Biochemist: The target is the kinase domain of human dual specificity protein kinase CLK2: YEIVSTLGEGTFGRVVQCVDHRRGGARVALKIIKNVEKYKEAARLEINVLEKINEKDPDNKNLCVQMFDWFDYHGHMCISFELLGLSTFDFLKDNNYLPYPIHQVRHMAFQLCQAVKFLHDNKLTHTDLKPENILFVNSDYELTYNLEKKRDERSVKSTAVRVVDFGSATFDHEHHSTIVSTRHYRAPEVILELGWSQPCDVWSIGCIIFEYYVGFTLFQTHDNREHLAMMERILGPIPSRMIRKTRKQKYFYRGRLDWDENTSAGRYVRENCKPLRRYLTSEAEEHHQLFDLIESMLEYEPAKRLTLGEALQHPFF

The starting minibinder is: MVLDKDMTEVTWKFIDKEGQMSFGTVFLEDNEKNHELIYKLTEQAQKYAKENGLELKIHPRLYEAK

Predicted structure:
């Protein structure tokens, strides 16, 4: 491999763009792991999931990132992948947080559901779905002029995407960590420690689709109690069944969320959250269909939450 | 970027009637003290937006140390 540029860095190490001279000079992404046992162990877990994905999807049809190879180089675990574009988060941010138009949201959402359904059908839960982990295949864009707003706006040329980052993915029969997911995308069963599986990914997808539609995070939360308060304002009361079952009784008093609306956090939630349907930007049928889909993905009870098989059959698609 | 601690980034985006945007951003350690600061800054941003006829959008992002 020959290194062309750095694509990213993290505590695990770095990702670089390379030329693979063994593949006729093809460009690849190479994830280089620090020579630290903790990160090497995490890398081995990710490789195990990626090998299963390659086994079950040999033609690379199910929209998970393709791992080409892995090797150890002087104690550094290295994993090569297909080269992709910007994440859907980075594109959104680079576009001044302007939302994706609904036809782009539809295509991106469909692909996301398809990719994660493939994982679920293979007894995997991703657990860390977020816009940063959904990358455009090619993030080239056009500038479009918005006459009403008198500004240029970016429109991605292709909405083809791939799901990445399998370092937290969990098989049904493996140990399930108590806490999974990035805070903003964390399902209520995870917060309340009621046990989680595939439905927690569906909750995260609902949050992601919302974010594509409006350009901002649905649950702009800083802690669990605040997060639960945001859920109640946006989605309605937390089901009594979940409140009774949780060992996290510290959040509840007399069967209700213990939340003081007269604090700084209370004002923040009141001023920055509203019932879900109040976020519609159009009364057109397709926008209502989208919010029906999102609402079904944000069902509190994981057993009642929409499955991705059902989501792919939803009228929005 | 390599992080020793969880960090939170908050961007306040203000939009005037003509669509012109302006931004304020903080990048803080993700802790209780800084959450209280974020609440206070958000209230100030809301007051500023209301007094000047601006639309306000808020963009938080958690950056984990791992």
């Amino acid at each position: 491999y020959e290194i062309v540029s750095t694509l990213g860095e993290g505590t695990f190490g770095r990702v670089v763009q390379c030329v693979d001279h063994r593949r006729g000079g093809a460009r690849v992404a190479l994830k280089i792991i620090k020579n630290v046992e903790k990160y090497k162990e995490a890398a081995r877990l990710e490789i195990n999931v990626l090998e299963k994905i390659n086994e079950k999807d040999p033609d690379n049809k199910n929209l998970c990132v393709q791992m080409f190879d892995w090797f150890d180089y002087h104690g550094h675990m290295c994993i090569s992948f297909e080269l992709l574009g910007l994440s859907t988060f980075d594109f959104l941010k680079d576009n001044n947080y302007l939302p994706y138009p609904i036809h782009q949201v539809r295509h991106m959402a469909f692909q996301l559901c398809q990719a994660v359904k493939f994982l679920h059908d293979n007894k995997l839960t991703h657990t860390d779905l977020k816009p940063e982990n959904i990358l455009f295949v090619n993030s080239d864009y056009e500038l479009t002029y918005n006459l009403e707003k008198k500004r240029d706006e970016r429109s991605v040329k292709s909405t083809a995407v791939r799901v990445v980052d399998f370092g937290s993915a969990t098989f049904d029969h493996e140990h399930h960590s108590t806490i999974v997911s990035t805070r903003h995308y964390r399902a209520p069963e995870v917060i309340l420690e009621l046990g989680w599986s595939q439905p927690c990914d569906v909750w995260s997808i609902g949050c992601i689709i919302f974010e594509y539609y409006v350009g901002f995070t649905l649950f702009q939360t800083h802690d669990n109690r605040e997060h639960l308060a945001m859920m109640e304002r946006i989605l309605g009361p937390i089901p009594s069944r979940m409140i009774r079952k949780t060992r996290k009784q510290k959040y509840f008093y007399r069967g209700r969320l213990d939340w003081d609306e007269n604090t700084s956090a209370g004002r923040y939630v009141r001023e920055n959250c509203k019932p879900l349907r109040r976020y519609l930007t159009s009364e057109a049928e397709e926008h209502h269909q989208l919010f029906d889909l999102i609402e079904s993905m944000l069902e509190y009870e994981p057993a009642k939450r929409l499955t991705l098989g059902e989501a792919l059959q939803h009228p929005f698609f | 970027m390599v992080l020793d601690k969880d960090m939170t980034e908050v961007t306040w985006k203000f939009i005037d009637k003509e669509g012109q945007m302006s931004f304020g951003t903080v990048f803080l350690e993700d802790n209780e003290k800084n959450h209280e600061l974020i609440y206070k800054l958000t209230e100030q941003a809301q007051k500023y937006a209301k007094e000047n006829g601006l639309e306000l959008k808020i963009h938080p992002r958690l950056y984990e140390a791992k």

Structural biologist: The structures and binding effects are all computed, not measured, and may be mistaken.

Biochemist: What does M21L do in the binder's second strand?

Structural biologist: The methionine rests against target N96, L98 and R151. Leucine is predicted to diminish binding, so the starting design remains the reference. Of those partners it keeps only N96, although binder Q20 gains a hydrogen bond to the backbone of target K149. A shorter, branched side chain probably cannot span the patch.

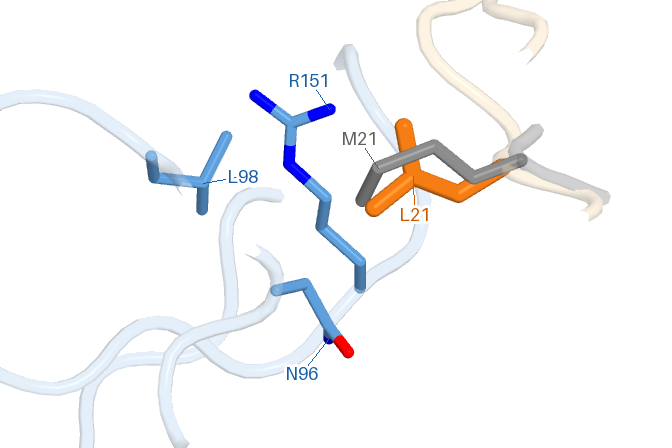
M21L is shown with the old side chain gray, the new one orange, and target N96, L98 and R151 blue. Throughout, dashed lines are the polar contacts of just the one model drawn; the text goes by what most predictions agree on, which may be fewer bonds.

Biochemist: What about K13Q/N34S?

Structural biologist: Binder K13, in the first strand, hydrogen-bonds to the backbone of target N96, while N34 in the binder's helix has no stable partner. Predicted binding hardly changes, and neither mutation is kept. Glutamine preserves that bond and serine stays unengaged. Elsewhere, binder P60 gains target H184, but binder K57 and H59 lose their respective contacts with target F216 and G215.

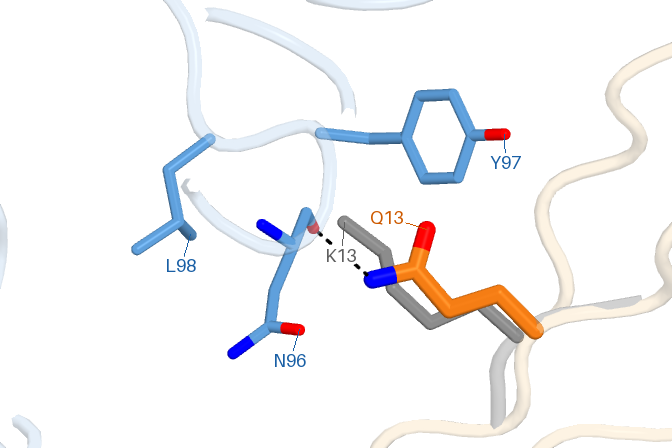
K13Q is shown with target N96, Y97 and L98.

Biochemist: How does W12Y/P60N fare?

Structural biologist: Binder W12, in the first strand, makes no lasting contact, and P60, in the third, lies against target T217 and Q220. This mutant is predicted to boost binding and becomes the reference. Binder N60 hydrogen-bonds to target H222 and Y268 and, through its backbone, to Q220. Binder R61 gains a hydrogen bond to target T217, and the backbone of binder L62 gains one to target H184. Asparagine offers a backbone NH and a polar side chain, both absent in proline. That may explain the gain, but the tyrosine, though unengaged, could also contribute.

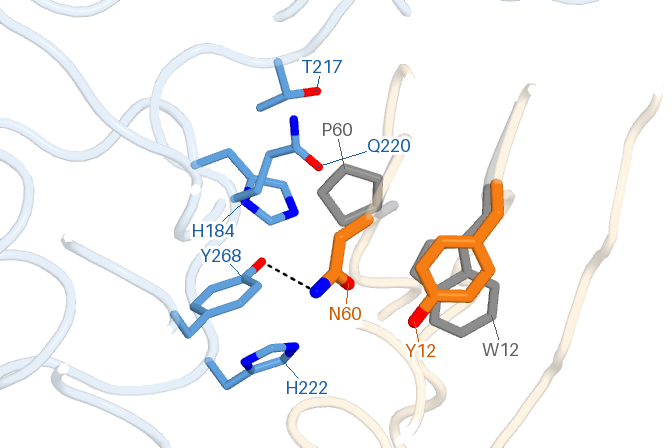
W12Y/P60N is shown with target H184, T217, Q220, H222 and Y268.

Biochemist: And K17E?

Structural biologist: This binder loop lysine has no regular target partner. Reversing its charge leaves predicted binding about the same, so the reference stands. Glutamate finds no partner either, which probably explains the indifference.

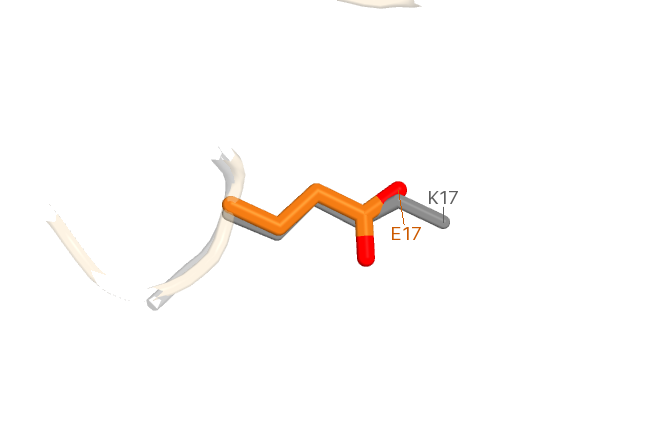
K17E is shown with no target residue close enough to draw.

Biochemist: What happens with E18N/F23T?

Structural biologist: Binder E18, in a loop, grazes target E148 and K149, and binder F23, in the second strand, leans on target N96. The pair is predicted to diminish binding and is dropped. Asparagine keeps the faint loop contacts, but threonine loses target N96, as does binder M21, while binder T8 picks up target H222. Losing the broad aromatic surface is a plausible cause, though neither mutation is tested alone.

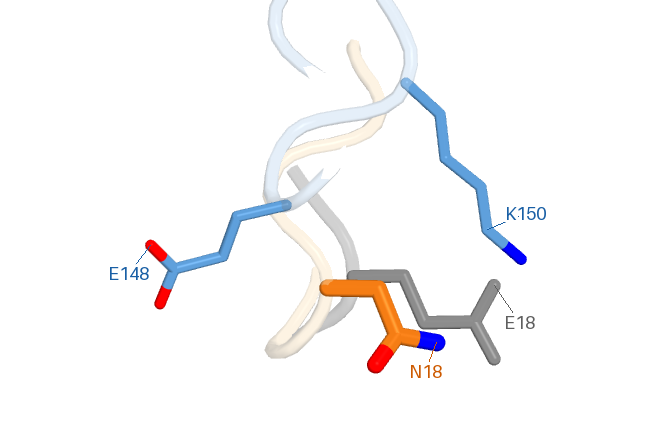
E18N is shown with target E148 and K150.

Biochemist: What about R61N/Y63D in the third strand?

Structural biologist: Binder R61 forms salt bridges with target E132 and E211, hydrogen-bonds to Y185 and T217, and touches F89. Binder Y63 hydrogen-bonds to target K93. Replacing both is predicted to diminish binding, so both stay. The asparagine keeps target F89 and bonds to Y97, but the salt bridges vanish, and the aspartate has no partner. Binder L62 also loses its bond to target H184. Asparagine probably lacks the reach and charge this acidic site favors, although Y63D may share the blame.

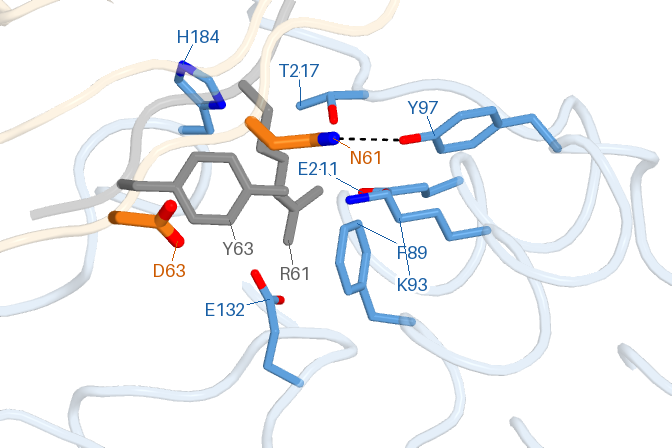
R61N/Y63D is shown with target F89, K93, Y97, E132, H184, E211 and T217.

Biochemist: What does V2E do?

Structural biologist: The valine, in the binder's opening loop, only brushes target E9 and G10. Binding is predicted to hold level, and the mutation is left behind. Glutamate makes no persistent contact, and there was apparently little to lose.

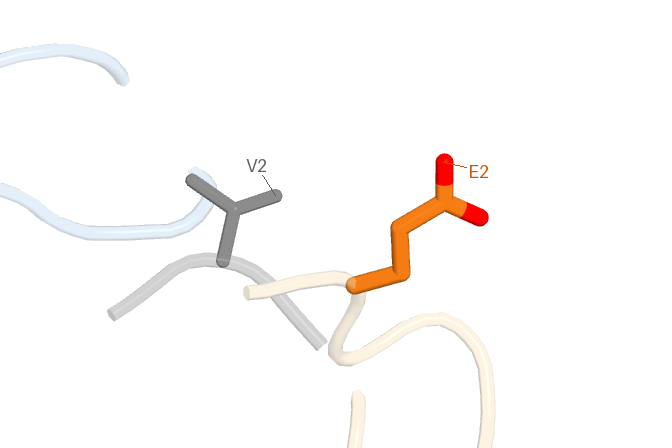
V2E is shown with the old binder laid onto the new pose and no target residue close enough to draw.

Biochemist: And D30H?

Structural biologist: This binder loop aspartate skims target H222. No real change in binding is predicted, so aspartate stays. The histidine and binder T8 both settle against that target residue, but the added contact brings no evident benefit.

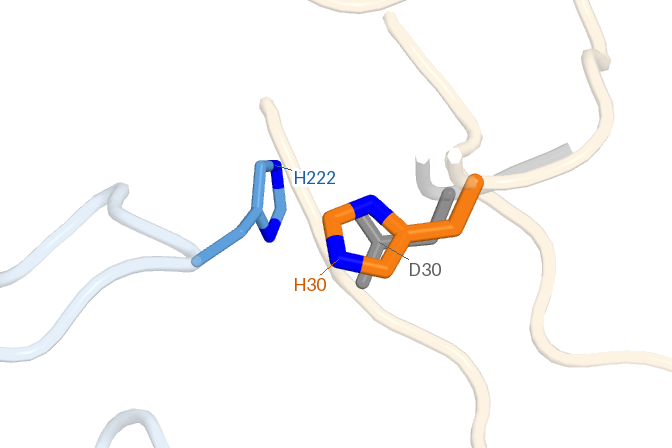
D30H is shown with target H222.

Biochemist: How about K66G at the binder's C terminus?

Structural biologist: The lysine lies against target T11. Removing its side chain has little effect on predicted binding, and the reference is unchanged. Glycine scarcely reaches that threonine, suggesting the contact is dispensable.

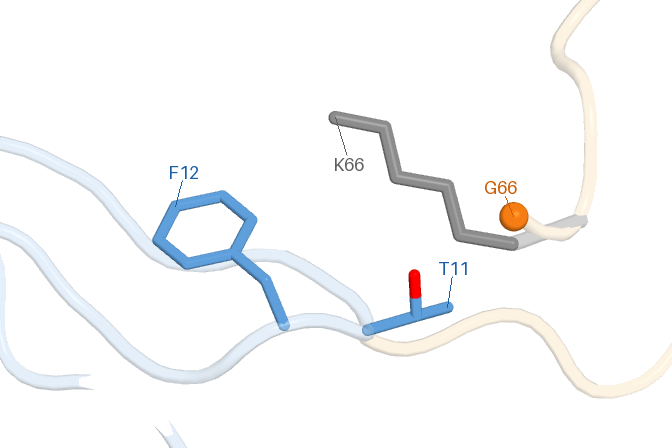
K66G is shown with target T11 and F12.

Biochemist: And K66L, replacing the same lysine beside target T11?

Structural biologist: Predicted binding is again about equal, so lysine remains. Leucine touches both target T11 and target Y39. With lysine, glycine and leucine faring alike, this terminal side chain probably contributes little.

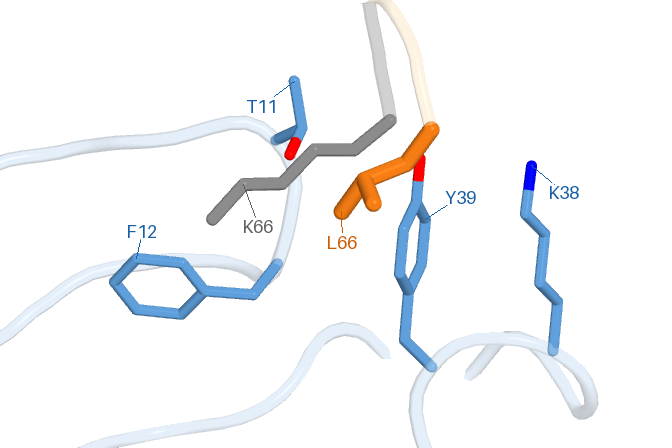
K66L is shown with target T11, F12, K38 and Y39.

Biochemist: What does K13Q do by itself?

Structural biologist: The lysine still hydrogen-bonds to the backbone of target N96. Here glutamine is predicted to boost binding, and it joins W12Y/P60N in the reference. It keeps that bond, while binder M21 gains target L98 and the hydrogen bond to target H222 passes from binder N60 to H35. A neutral donor may let the interface settle differently. The earlier mutant with K13Q, which showed no gain, also carried N34S and lacked W12Y/P60N, so the benefit seems to depend on context.

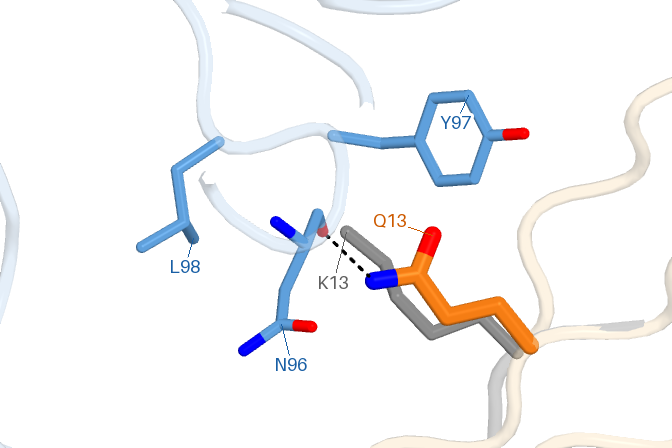
K13Q is shown beside target N96, Y97 and L98.

Biochemist: What comes of Q13H/G19D?

Structural biologist: Binder Q13 bonds to the backbone of target N96, and binder G19, in the second strand, uses its own backbone to bond to target R151. The mutant is predicted to diminish binding sharply and is discarded. Histidine trades its hydrogen bond for contact with target Y97, while aspartate touches target K149 and forms a salt bridge with R151. Binder M21 loses target L98, and binder H35 loses target H222, which bonds to binder T8 and N60 instead. The new contacts apparently cannot replace the old arrangement, though either mutation could be responsible.

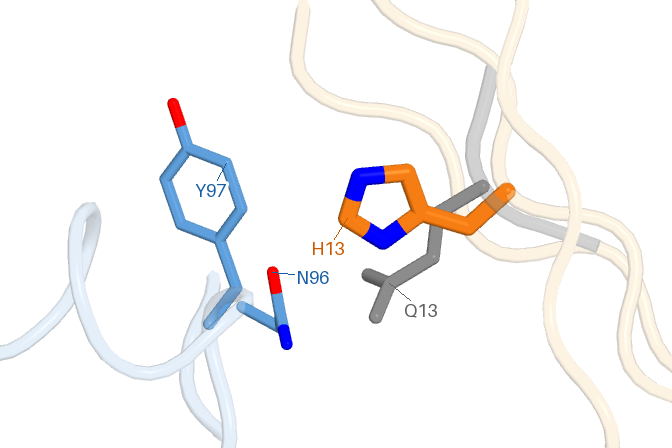
Q13H is shown with target N96 and Y97.

Biochemist: And V2Y/Y39V?

Structural biologist: Binder V2 grazes target G10. Binder Y39, on the helix, hydrogen-bonds to target E226 and nestles against S264, A265 and Y268. Together the mutations are predicted to diminish binding greatly, so neither is retained. The new tyrosine reaches target T11, but binder V39 keeps only target S264. Valine has neither the ring to cover this patch nor the hydroxyl to bond with it. That is the likelier cause, since position 2 tolerates glutamate, but it is not isolated.

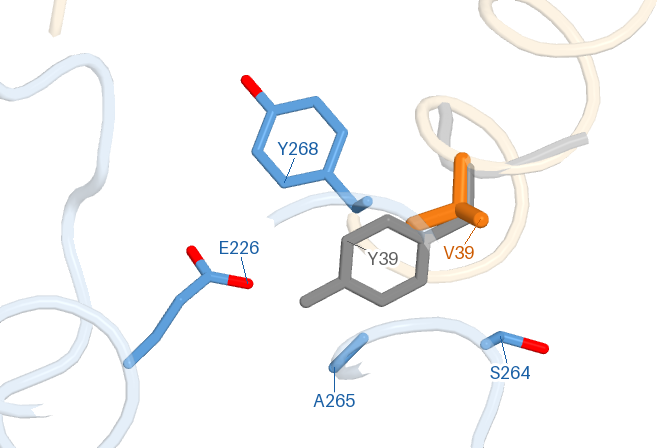
Y39V is shown with target E226, S264, A265 and Y268.

Biochemist: What about E43D, also on the helix?

Structural biologist: The glutamate forms a salt bridge with target R267. Shortening it leaves predicted binding much as it was, and the reference keeps glutamate. Aspartate lies against the arginine and preserves the bridge, which may be enough, even though it sits near the like charge of target E271 and binder H35 loses its hydrogen bond to target H222.

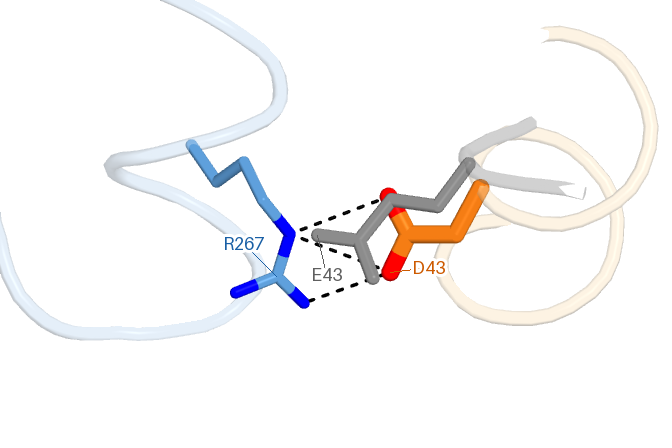
E43D is shown with target R267.

Biochemist: How does E9Q/L62I compare?

Structural biologist: Binder E9, in the first strand, has a salt bridge to target K93. Binder L62, in the third, touches target R183 and bonds through its backbone to H184. The prediction is for similar binding, and the pair is not adopted. Glutamine gives up the bridge, while isoleucine keeps leucine's interactions and adds packing against target H184 and H222. Either the bridge matters little or the extra packing offsets its loss.

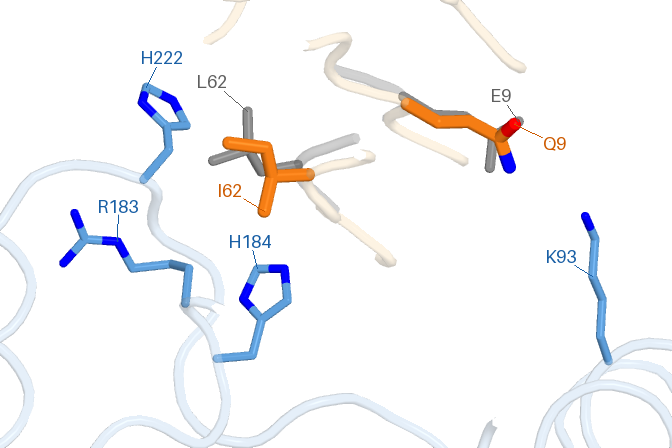
E9Q/L62I is shown with target K93, R183, H184 and H222.

Biochemist: And Q44K?

Structural biologist: This glutamine on the binder's helix has no consistent target contact. Lysine is predicted to make no appreciable difference to binding and is not kept. It also goes unpartnered, so its charge probably has little to act on.

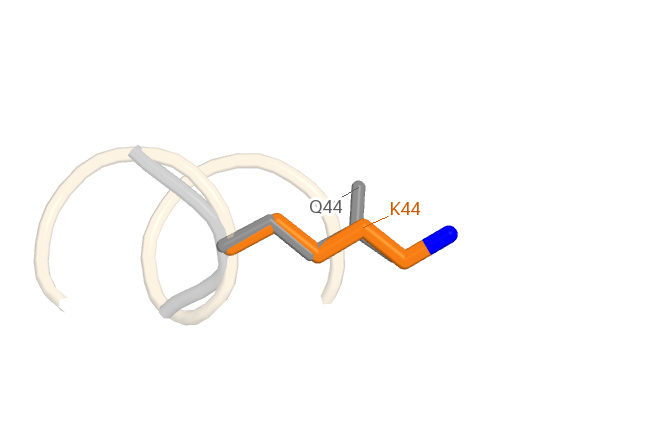
Q44K is shown with no target residue near enough to draw.

Biochemist: Which design is best overall?

Structural biologist: The one carrying W12Y/K13Q/P60N, a combination predicted to boost binding greatly over the start, with a confidently modelled interface: MVLDKDMTEVTYQFIDKEGQMSFGTVFLEDNEKNHELIYKLTEQAQKYAKENGLELKIHNRLYEAK

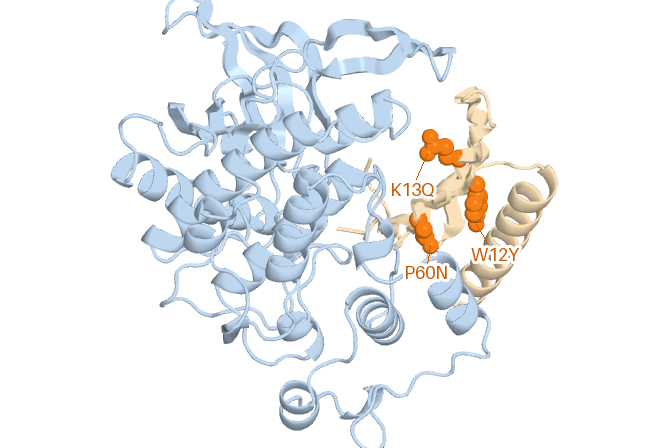
The final complex is shown with the target pale blue, the binder pale orange, and the W12Y/K13Q/P60N side chains as orange spheres.

Biochemist: So what does this target want from a binder?

Structural biologist: The predictions favor a third strand that offers backbone hydrogen bonds to target Q220 and H184, with a polar asparagine at binder position 60 and a long, positive arginine at 61 for target E132 and E211. On the helix, they favor tyrosine at 39, bonding to target E226 and lying against Y268, while either acidic residue at 43 can pair with target R267. Around target N96, L98 and R151, the preferred binder has a neutral hydrogen-bond donor at 13, glycine at 19, a long, flexible methionine at 21 and an aromatic ring at 23.

They argue against leucine at binder position 21 and, with the caution that these come from paired mutations, against shrinking 23, 39 or 61 or combining histidine at 13 with aspartate at 19. The substitutions tried at 17, 30, 44 and 66 leave predicted binding about level, even when they add a contact.